The target was nitrogen fixation nifHD region GlnB-like protein 2 from Methanobacterium ivanovii.

Target sequence: MKEIIAIIRPNKINRTKEVLDALGFSSMTANAVFGRGRQKAIVGEVTFAIQNKDLREEEGSMRYIPKRMISLVVPDEDASLVVESIMKVNKTGQIGDGKIFVCPIEDAVRVRTKESGEDAIL

Starting nanobody, numbered sequentially along the chain: EVQLVESGGGLVQPGRSLTLSCAASGFTISNYVLGWYRQAPGKQRELVAAISKKVIISADSVKGRFTISRDNAKNSIYLQMNSLRPEDTALYYCAAFNRRNPFNKYWGQGTQVTVSS

Predicted starting complex, target first:
Amino acid sequence: MKEIIAIIRPNKINRTKEVLDALGFSSMTANAVFGRGRQKAIVGEVTFAIQNKDLREEEGSMRYIPKRMISLVVPDEDASLVVESIMKVNKTGQIGDGKIFVCPIEDAVRVRTKESGEDAIL
Amino acid sequence: EVQLVESGGGLVQPGRSLTLSCAASGFTISNYVLGWYRQAPGKQRELVAAISKKVIISADSVKGRFTISRDNAKNSIYLQMNSLRPEDTALYYCAAFNRRNPFNKYWGQGTQVTVSS
């Protein structure tokens, strides 16, 4: 199974969710994130760079751009079409269209029942 | 008993067309997400096209050439494949799943499509 992590424009989040839900991928997490630089947002760098007010001293030299992060877990056979579906909704051809990470998942465990692997995803 | 049975595969020349059919029994397809998947030699199985009540989508590699459809009255799913290419050679599977559980699909046994001159 794969985790799909998409960093996309805030104004595209609802349409992206609608398309994924219609294809049966309705179990997803969405968060607001911010990128540093001129329209660049890398999830690892953003996650580490997001701090409270210490960013104020760099405000004049830094540009944080609001984005939305979507995470969902899909079967291996569905990963490429899910990626293409997200791309079709989000592509404008302009800087800031976003990025998609495709991450293999080694295991998943449901806390309540100790179910593991694909049985833990629902 | 749930079954999906594919038919219509075969050997065809490049540029020709082929229609795959999938007959479902033991459940009603109307509330399911339905898909055609393919597995080429040495590759992982991948979704080619999917249809639900609201959405039809296909992979970029087959866009404009392949069309998924369904007939709820016949409880059947179809894949019209036009302008076939050698890279479309694969074992084609019909699948169905509940919208809440894409990890627990019903699968057919597959039908071979071979495109060669």

All structures and binding effects described here were computed, and none was measured in an experiment.

## Variant 1: CDR2 and CDR3

The first replacements were K54→Q and S58→Y in CDR2 and F97→R in CDR3. The binder's K54 had grazed target A22, S58 had made a backbone hydrogen bond to target K88, and F97 had only brushed target L23 and G24. The predicted effect was a slightly tighter hold, and this variant became the reference, the design on which further replacements were made.

R97 hydrogen-bonded to the backbone of target L23 and lay against F25. Q54 settled against target A22, while Y58 scarcely reached target E84, and the backbone bond to K88 now came from binder I56. A hydrogen-bond donor at 97 plausibly suited the exposed target backbone, though no replacement could be credited alone.

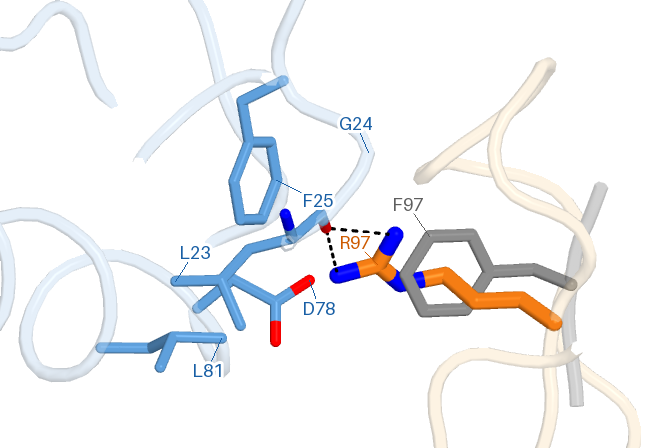
F97→R near target L23, G24, F25 and D78, with the old side chain gray, the new one orange and target residues blue. Only one of the repeated predictions is pictured each time, with dashes for its possible hydrogen bonds; the description keeps to bonds found in a majority of the models.

## Variant 2: Positions 30, 54 and 100

Next came S30→N in CDR1, Q54→K in CDR2 and R100→A in CDR3. S30 had lacked a steady partner, Q54 had rested on target A22, and R100 had skimmed target L122. Next to the reference, the variant was predicted to bind about equally well, and it was not kept.

The contacts were essentially unchanged, suggesting that these peripheral side chains contributed little.

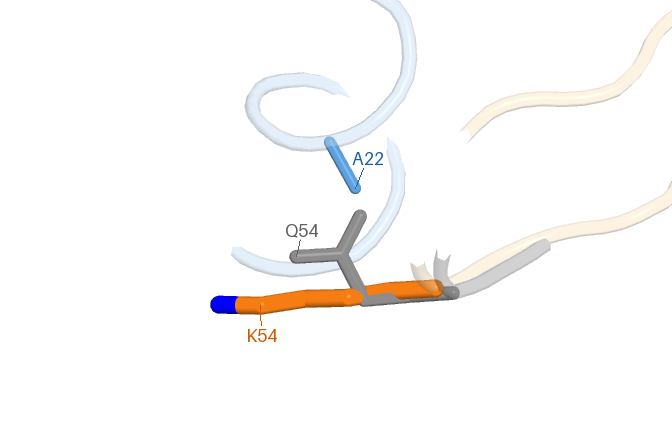
Q54→K beside target A22.

## Variant 3: Glutamine at 97

R97→Q replaced the arginine that bonded to the backbone of target L23 and leaned on F25. In the modeled complex, the variant bound about as favorably as the reference, which stayed in place.

Glutamine preserved the hydrogen bond but lost F25, and binder Q54 slipped off target A22. A neutral donor apparently sufficed in this setting.

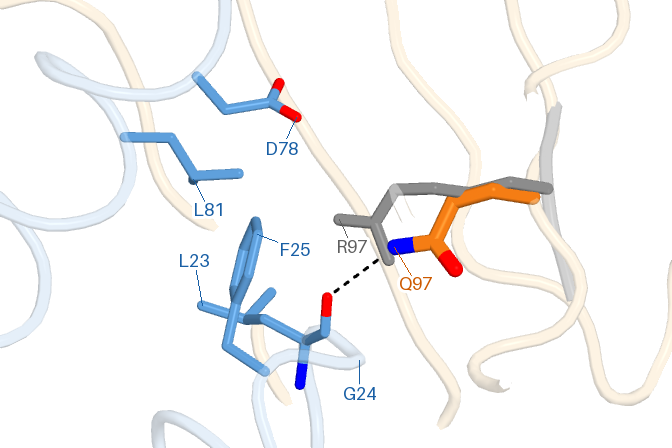
R97→Q near target L23, G24 and F25.

## Variant 4: Positions 97, 103 and 105

R97→L, F103→L and K105→G all lay in CDR3. R97 had engaged target L23 and F25, F103 had nestled among target V73, V74, P75, E118 and I121, and K105 had formed salt bridges with target E77 and D78. The binding prediction was a loss, so the reference stood.

L97 could not donate a side-chain hydrogen bond, L103 shifted to target E118, D119 and L122, and G105 made no lasting contact. Losing polar bonds and aromatic packing together probably explained the decline.

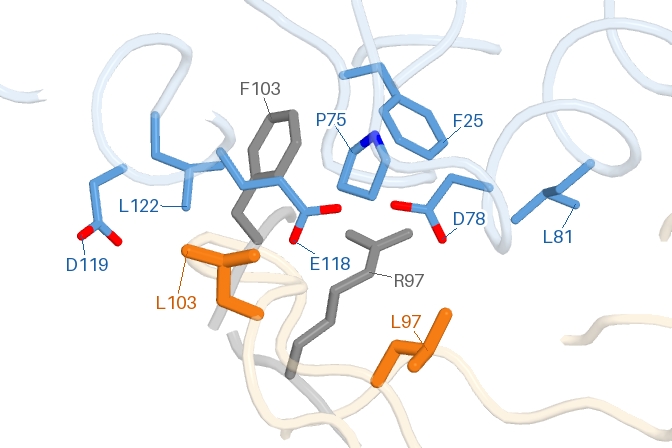
F103→L and R97→L among target F25, P75, D78, E118 and L122.

## Variant 5: Positions 31, 102 and 105

This variant combined N31→D in CDR1 with P102→I and K105→H in CDR3. N31 had made no steady contact, P102 had touched target F25 and P75, and K105 had paired with target E77 and D78. The computed hold on the target was tighter, and all three replacements entered the reference.

D31 remained uninvolved, and I102 covered the same hydrophobic residues as proline. H105 lay against target P75 and E77 and hydrogen-bonded to D78, while framework L47 gained contacts with target S80 and E84. Histidine's mix of packing and polarity may have helped, as may isoleucine's branched hydrocarbon.

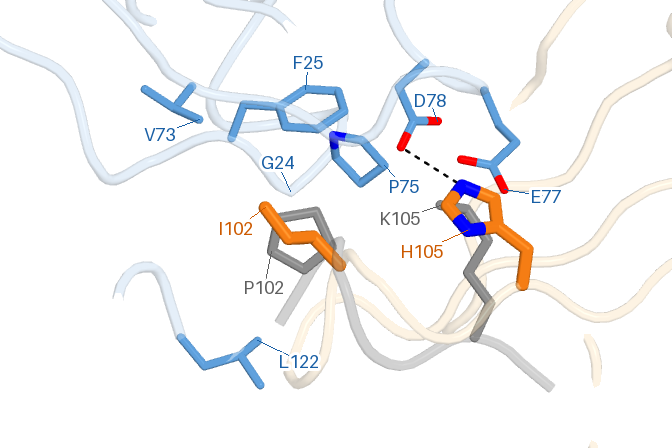
P102→I and K105→H against target F25, P75, E77 and D78.

## Variant 6: Phenylalanine at 105

H105→F exchanged the ring that touched target P75 and E77 and bonded to D78. Compared with the reference, the variant was predicted to bind worse and was set aside.

F105 contacted all three target residues but offered no hydrogen bond, and binder L47 lost its backbone bond to target S80. The carboxylate of D78 probably needed a polar partner, which packing alone could not replace.

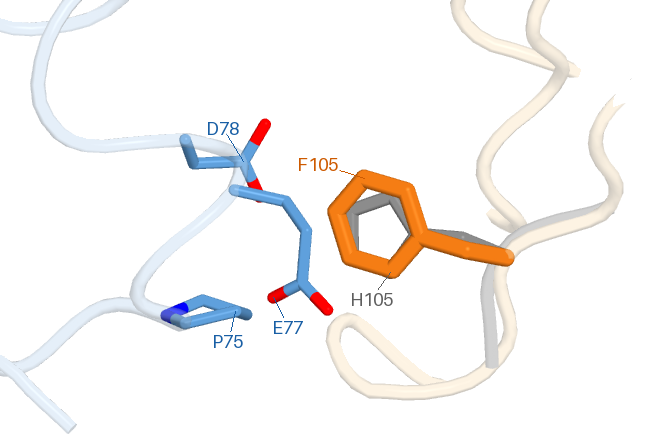
H105→F beside target P75, E77 and D78.

## Variant 7: Arginine at 105

H105→R altered the same contact with target P75, E77 and D78. Modeled binding was about as favorable as that of the reference, so histidine stayed.

R105 formed a salt bridge with target D78 but gave up the ring's packing. The two effects may have offset each other, consistent with D78 preferring a polar neighbor.

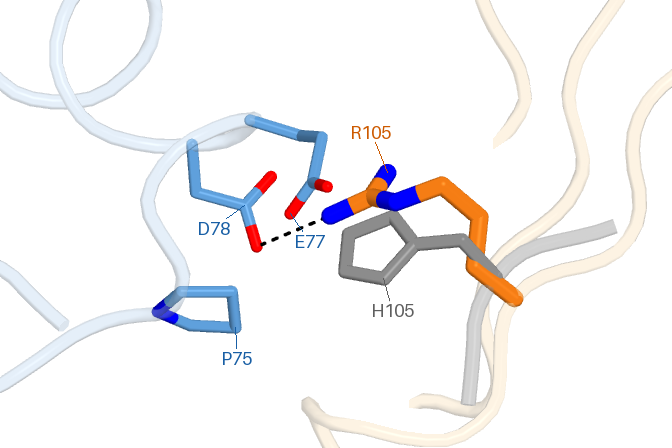
H105→R beside target P75, E77 and D78.

## Variant 8: Phenylalanine at 54

Q54→F put an aromatic ring where glutamine had met target A22. The prediction was essentially no change in binding, and the reference was retained.

F54 still reached only A22. Elsewhere, binder S52 lost its hydrogen bond to that residue, while binder D60 gained a salt bridge with target K91. Position 54 seemed fairly indifferent to side-chain chemistry.

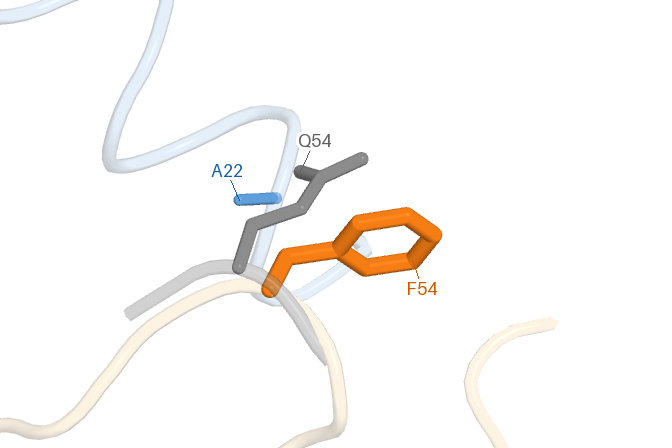
Q54→F next to target A22.

## Variant 9: Tyrosine at 52

S52→Y replaced a CDR2 serine that hydrogen-bonded to the backbone of target A22. The expected hold was slightly tighter, making this the new reference.

Y52 rested against A22, which binder Q54 and V55 no longer touched, and binder D60 paired with target K91. Covering this part of the target helix with one broad ring may have been worth a little more than serine's bond.

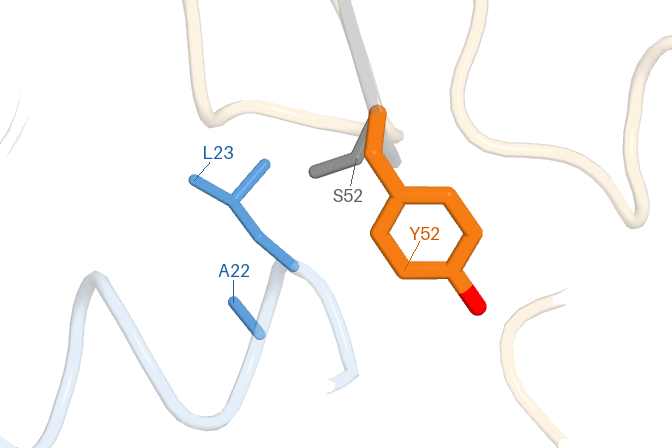
S52→Y by target A22 and L23.

## Variant 10: Positions 33, 55 and 56

V33→Y in CDR1 accompanied V55→K and I56→W in CDR2. Both valines had touched target L23, and I56 had made a backbone hydrogen bond to target K88. Against the reference, predicted binding was far worse, and the variant was dropped.

The complex could not be modeled reliably, so its contacts offered no explanation. Added bulk and charge around the hydrophobic L23 were possible causes.

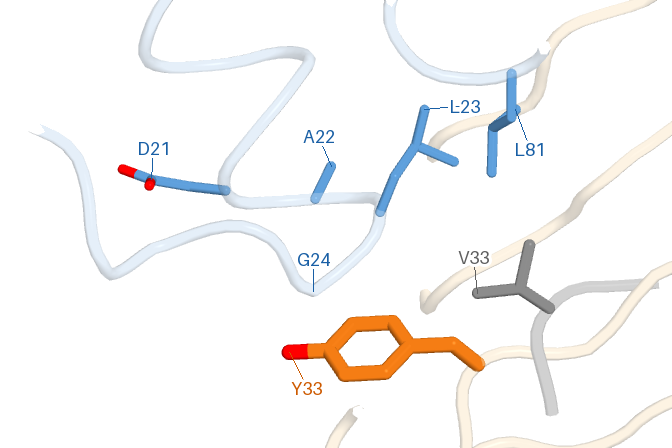
V33→Y with target A22, L23, G24 and L81.

## Variant 11: Positions 55, 97 and 101

The replacements were V55→M, R97→V and N101→Y. V55 had contacted target L23, and N101 target L122. R97, besides engaging target L23 and F25, had by now formed a salt bridge with D78. In simulation, the variant bound far less favorably than the reference and was discarded.

No trustworthy binding arrangement emerged. Valine could not have supplied arginine's polar bonds, but its share of the loss remained uncertain.

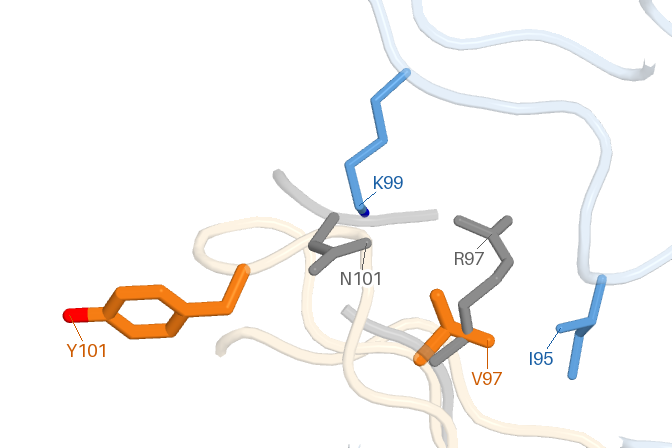
R97→V and N101→Y near target I95 and K99, with the old binder laid onto the new pose.

## Variant 12: Tyrosine at 101

N101→Y was then made alone, at the CDR3 residue touching target L122. The computed verdict on binding was no real change, and asparagine was kept.

Y101 had no stable partner, while binder R99 traded contact with target G24 for a salt bridge with D21. The contact made by 101 thus looked dispensable, and the previous loss more likely involved V55→M, R97→V or the combination.

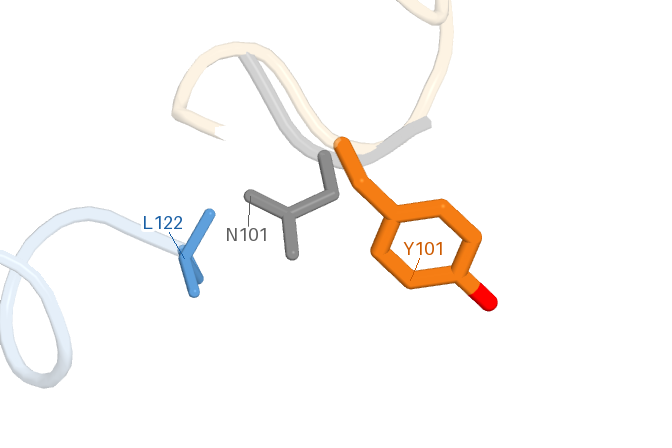
N101→Y near target L122.

## Variant 13: Positions 52, 102 and 105

Y52→T came with I102→P and H105→R. Y52 had covered target A22, I102 target F25 and P75, and H105 target P75, E77 and D78. The predicted hold was looser, leaving the reference unchanged.

T52 touched target L23, P102 kept isoleucine's partners, and R105 formed a salt bridge with target D78. Since H105→R alone had been neutral earlier, the smaller side chains at 52 and 102 were the likelier causes.

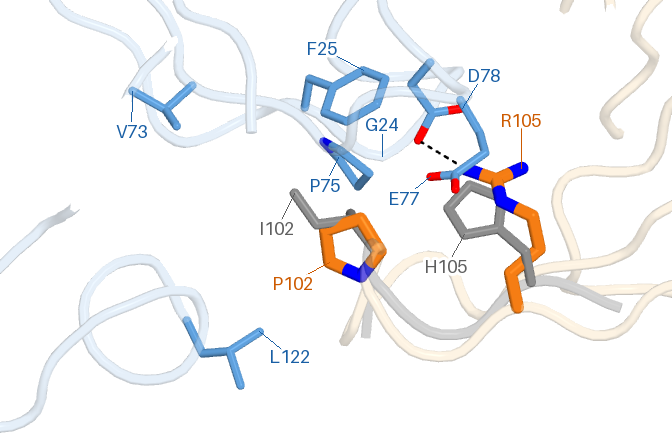
I102→P and H105→R against target F25, P75, E77 and D78.

## Variant 14: Positions 54, 97 and 105

Q54→K, R97→Q and H105→R were brought together. Q54 no longer had a steady contact, R97 had engaged target L23, F25 and D78, and H105 had met target P75, E77 and D78. Relative to the reference, the variant was expected to bind far worse and was rejected.

K54 stayed free, Q97 retained only the bond to target L23, and R105 bonded to target E77 and D78 but left P75. Each replacement had appeared in a neutral variant of an earlier reference. Perhaps 97 and 105 compensated for one another around D78, or arginine at 97 had become more valuable. Tolerance in one setting did not guarantee it in another.

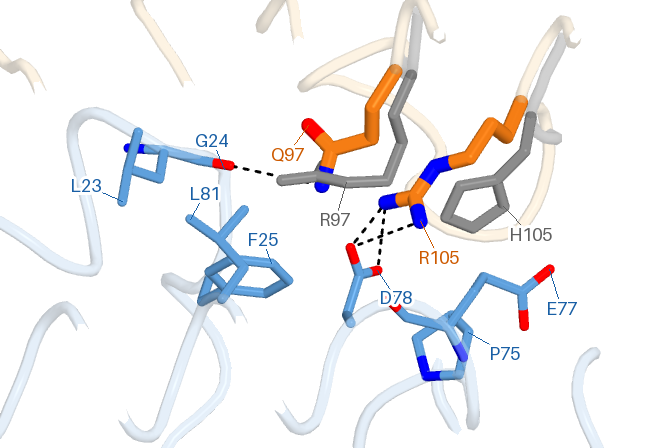
R97→Q and H105→R among target L23, F25, P75, E77 and D78.

## Variant 15: Positions 56, 57 and 101

I56→Y and I57→F in CDR2 were joined by N101→M. The backbone of I56 had bonded to target K88, I57 had sat against the target helix at L81, E84 and S85, and N101 had touched target L122. The binding estimate was a large loss, and nothing was carried forward.

Y56 kept the backbone bond, F57 lost target S85, and M101 had no steady contact. Binder L47 also came away from target S80 and E84. The larger rings may have disturbed the fit along this helix.

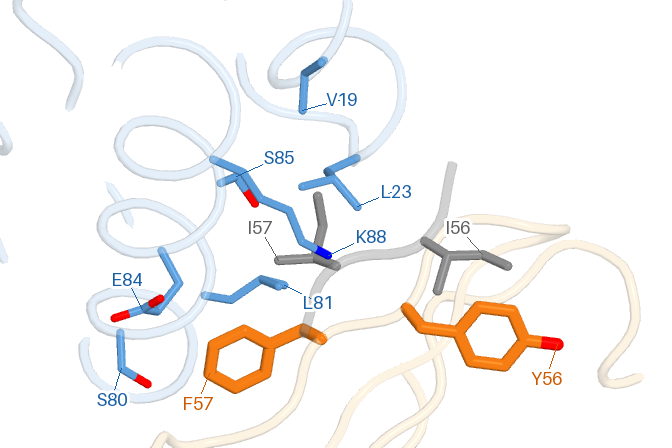
I57→F and I56→Y by target L81, E84, S85 and K88.

## Variant 16: Positions 97, 103 and 105 again

CDR3 received R97→H, F103→W and H105→I. R97 and H105 had both bonded to target D78, and F103 had lain among target M1, P75, E118, I121 and L122. The modeled variant bound less favorably than the reference and was not adopted.

H97 kept only the bond to target L23, and I105 touched only target P75. W103 remained well surrounded, adding target V73 and V74 while losing E118. Leaving D78 without either partner was a plausible cause, so tryptophan itself could not be judged.

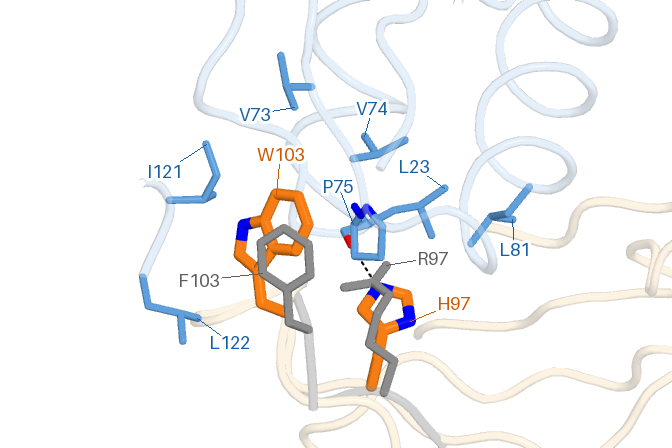
F103→W and R97→H near target L23, V73, P75, I121 and L122.

## Variant 17: Positions 57, 101 and 105

This variant carried I57→M, N101→W and H105→D. I57 had contacted target L81, E84 and S85, N101 target L122, and H105 target P75, E77 and D78. The computed hold was far looser, and the reference remained.

The binder's placement was too uncertain to interpret. On chemical grounds, aspartate at 105 could have been repelled by the target's acidic E77 and D78.

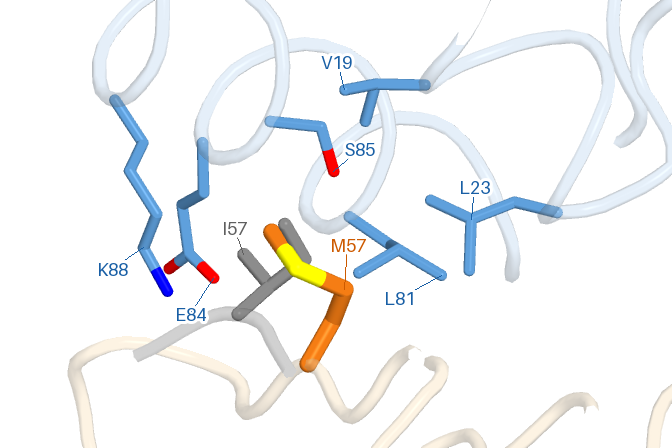
I57→M with target L81, E84, S85 and K88.

## Variant 18: Positions 102, 103 and 105

I102→P, F103→P and H105→K changed three residues around target P75. I102 had also touched target F25, F103 both ends of the target chain, and H105 target E77 and D78. Beside the reference, the variant was predicted to bind worse and was not kept.

K105 formed salt bridges with both acids, but the prolines merely grazed target L122. Charge pairing apparently could not make up for the lost hydrophobic contact, and consecutive prolines may have reshaped the loop.

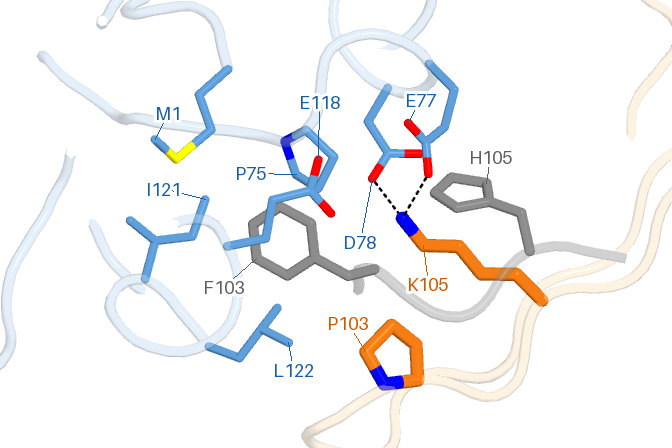
H105→K and F103→P among target M1, P75, E77, D78 and L122.

## The resulting design

The best design was variant 9, carrying N31→D, S52→Y, K54→Q, S58→Y, F97→R, P102→I and K105→H. It was predicted to bind far better than the starting nanobody, with a confidently modeled interface.

Final sequence: EVQLVESGGGLVQPGRSLTLSCAASGFTISDYVLGWYRQAPGKQRELVAAIYKQVIIYADSVKGRFTISRDNAKNSIYLQMNSLRPEDTALYYCAARNRRNIFNHYWGQGTQVTVSS

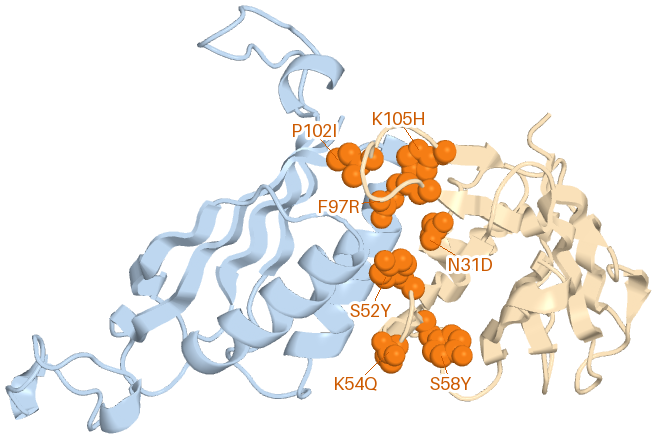
The whole final complex, with the target pale blue, the binder pale orange and side chains that differ from the start as orange spheres.

In CDR3, the predictions favored hydrophobic packing flanked by polar bonds. Binder I102 and F103 covered the target surface around F25, P75 and I121. Position 97 suited a donor to the backbone of target L23, preferably arginine, which could also reach D78. Position 105 suited a polar partner for D78, either histidine or, with its neighbors unchanged, arginine.

Elsewhere, the favored designs kept compact hydrophobic residues: V33 and V55 against target L23, and L47, A50 and I57 along the target helix bearing L81. Tyrosine at 52 gave a small predicted benefit over target A22, while binder positions 54 and 101 tolerated single replacements.

The predictions argued against a nonpolar ring at 105. Less directly, because the replacements came in groups, they also disfavored an acid at 105, aliphatic residues at 97, leucine or proline at 103, added bulk or charge at 33 and 55 to 57, and replacing R97 and H105 together.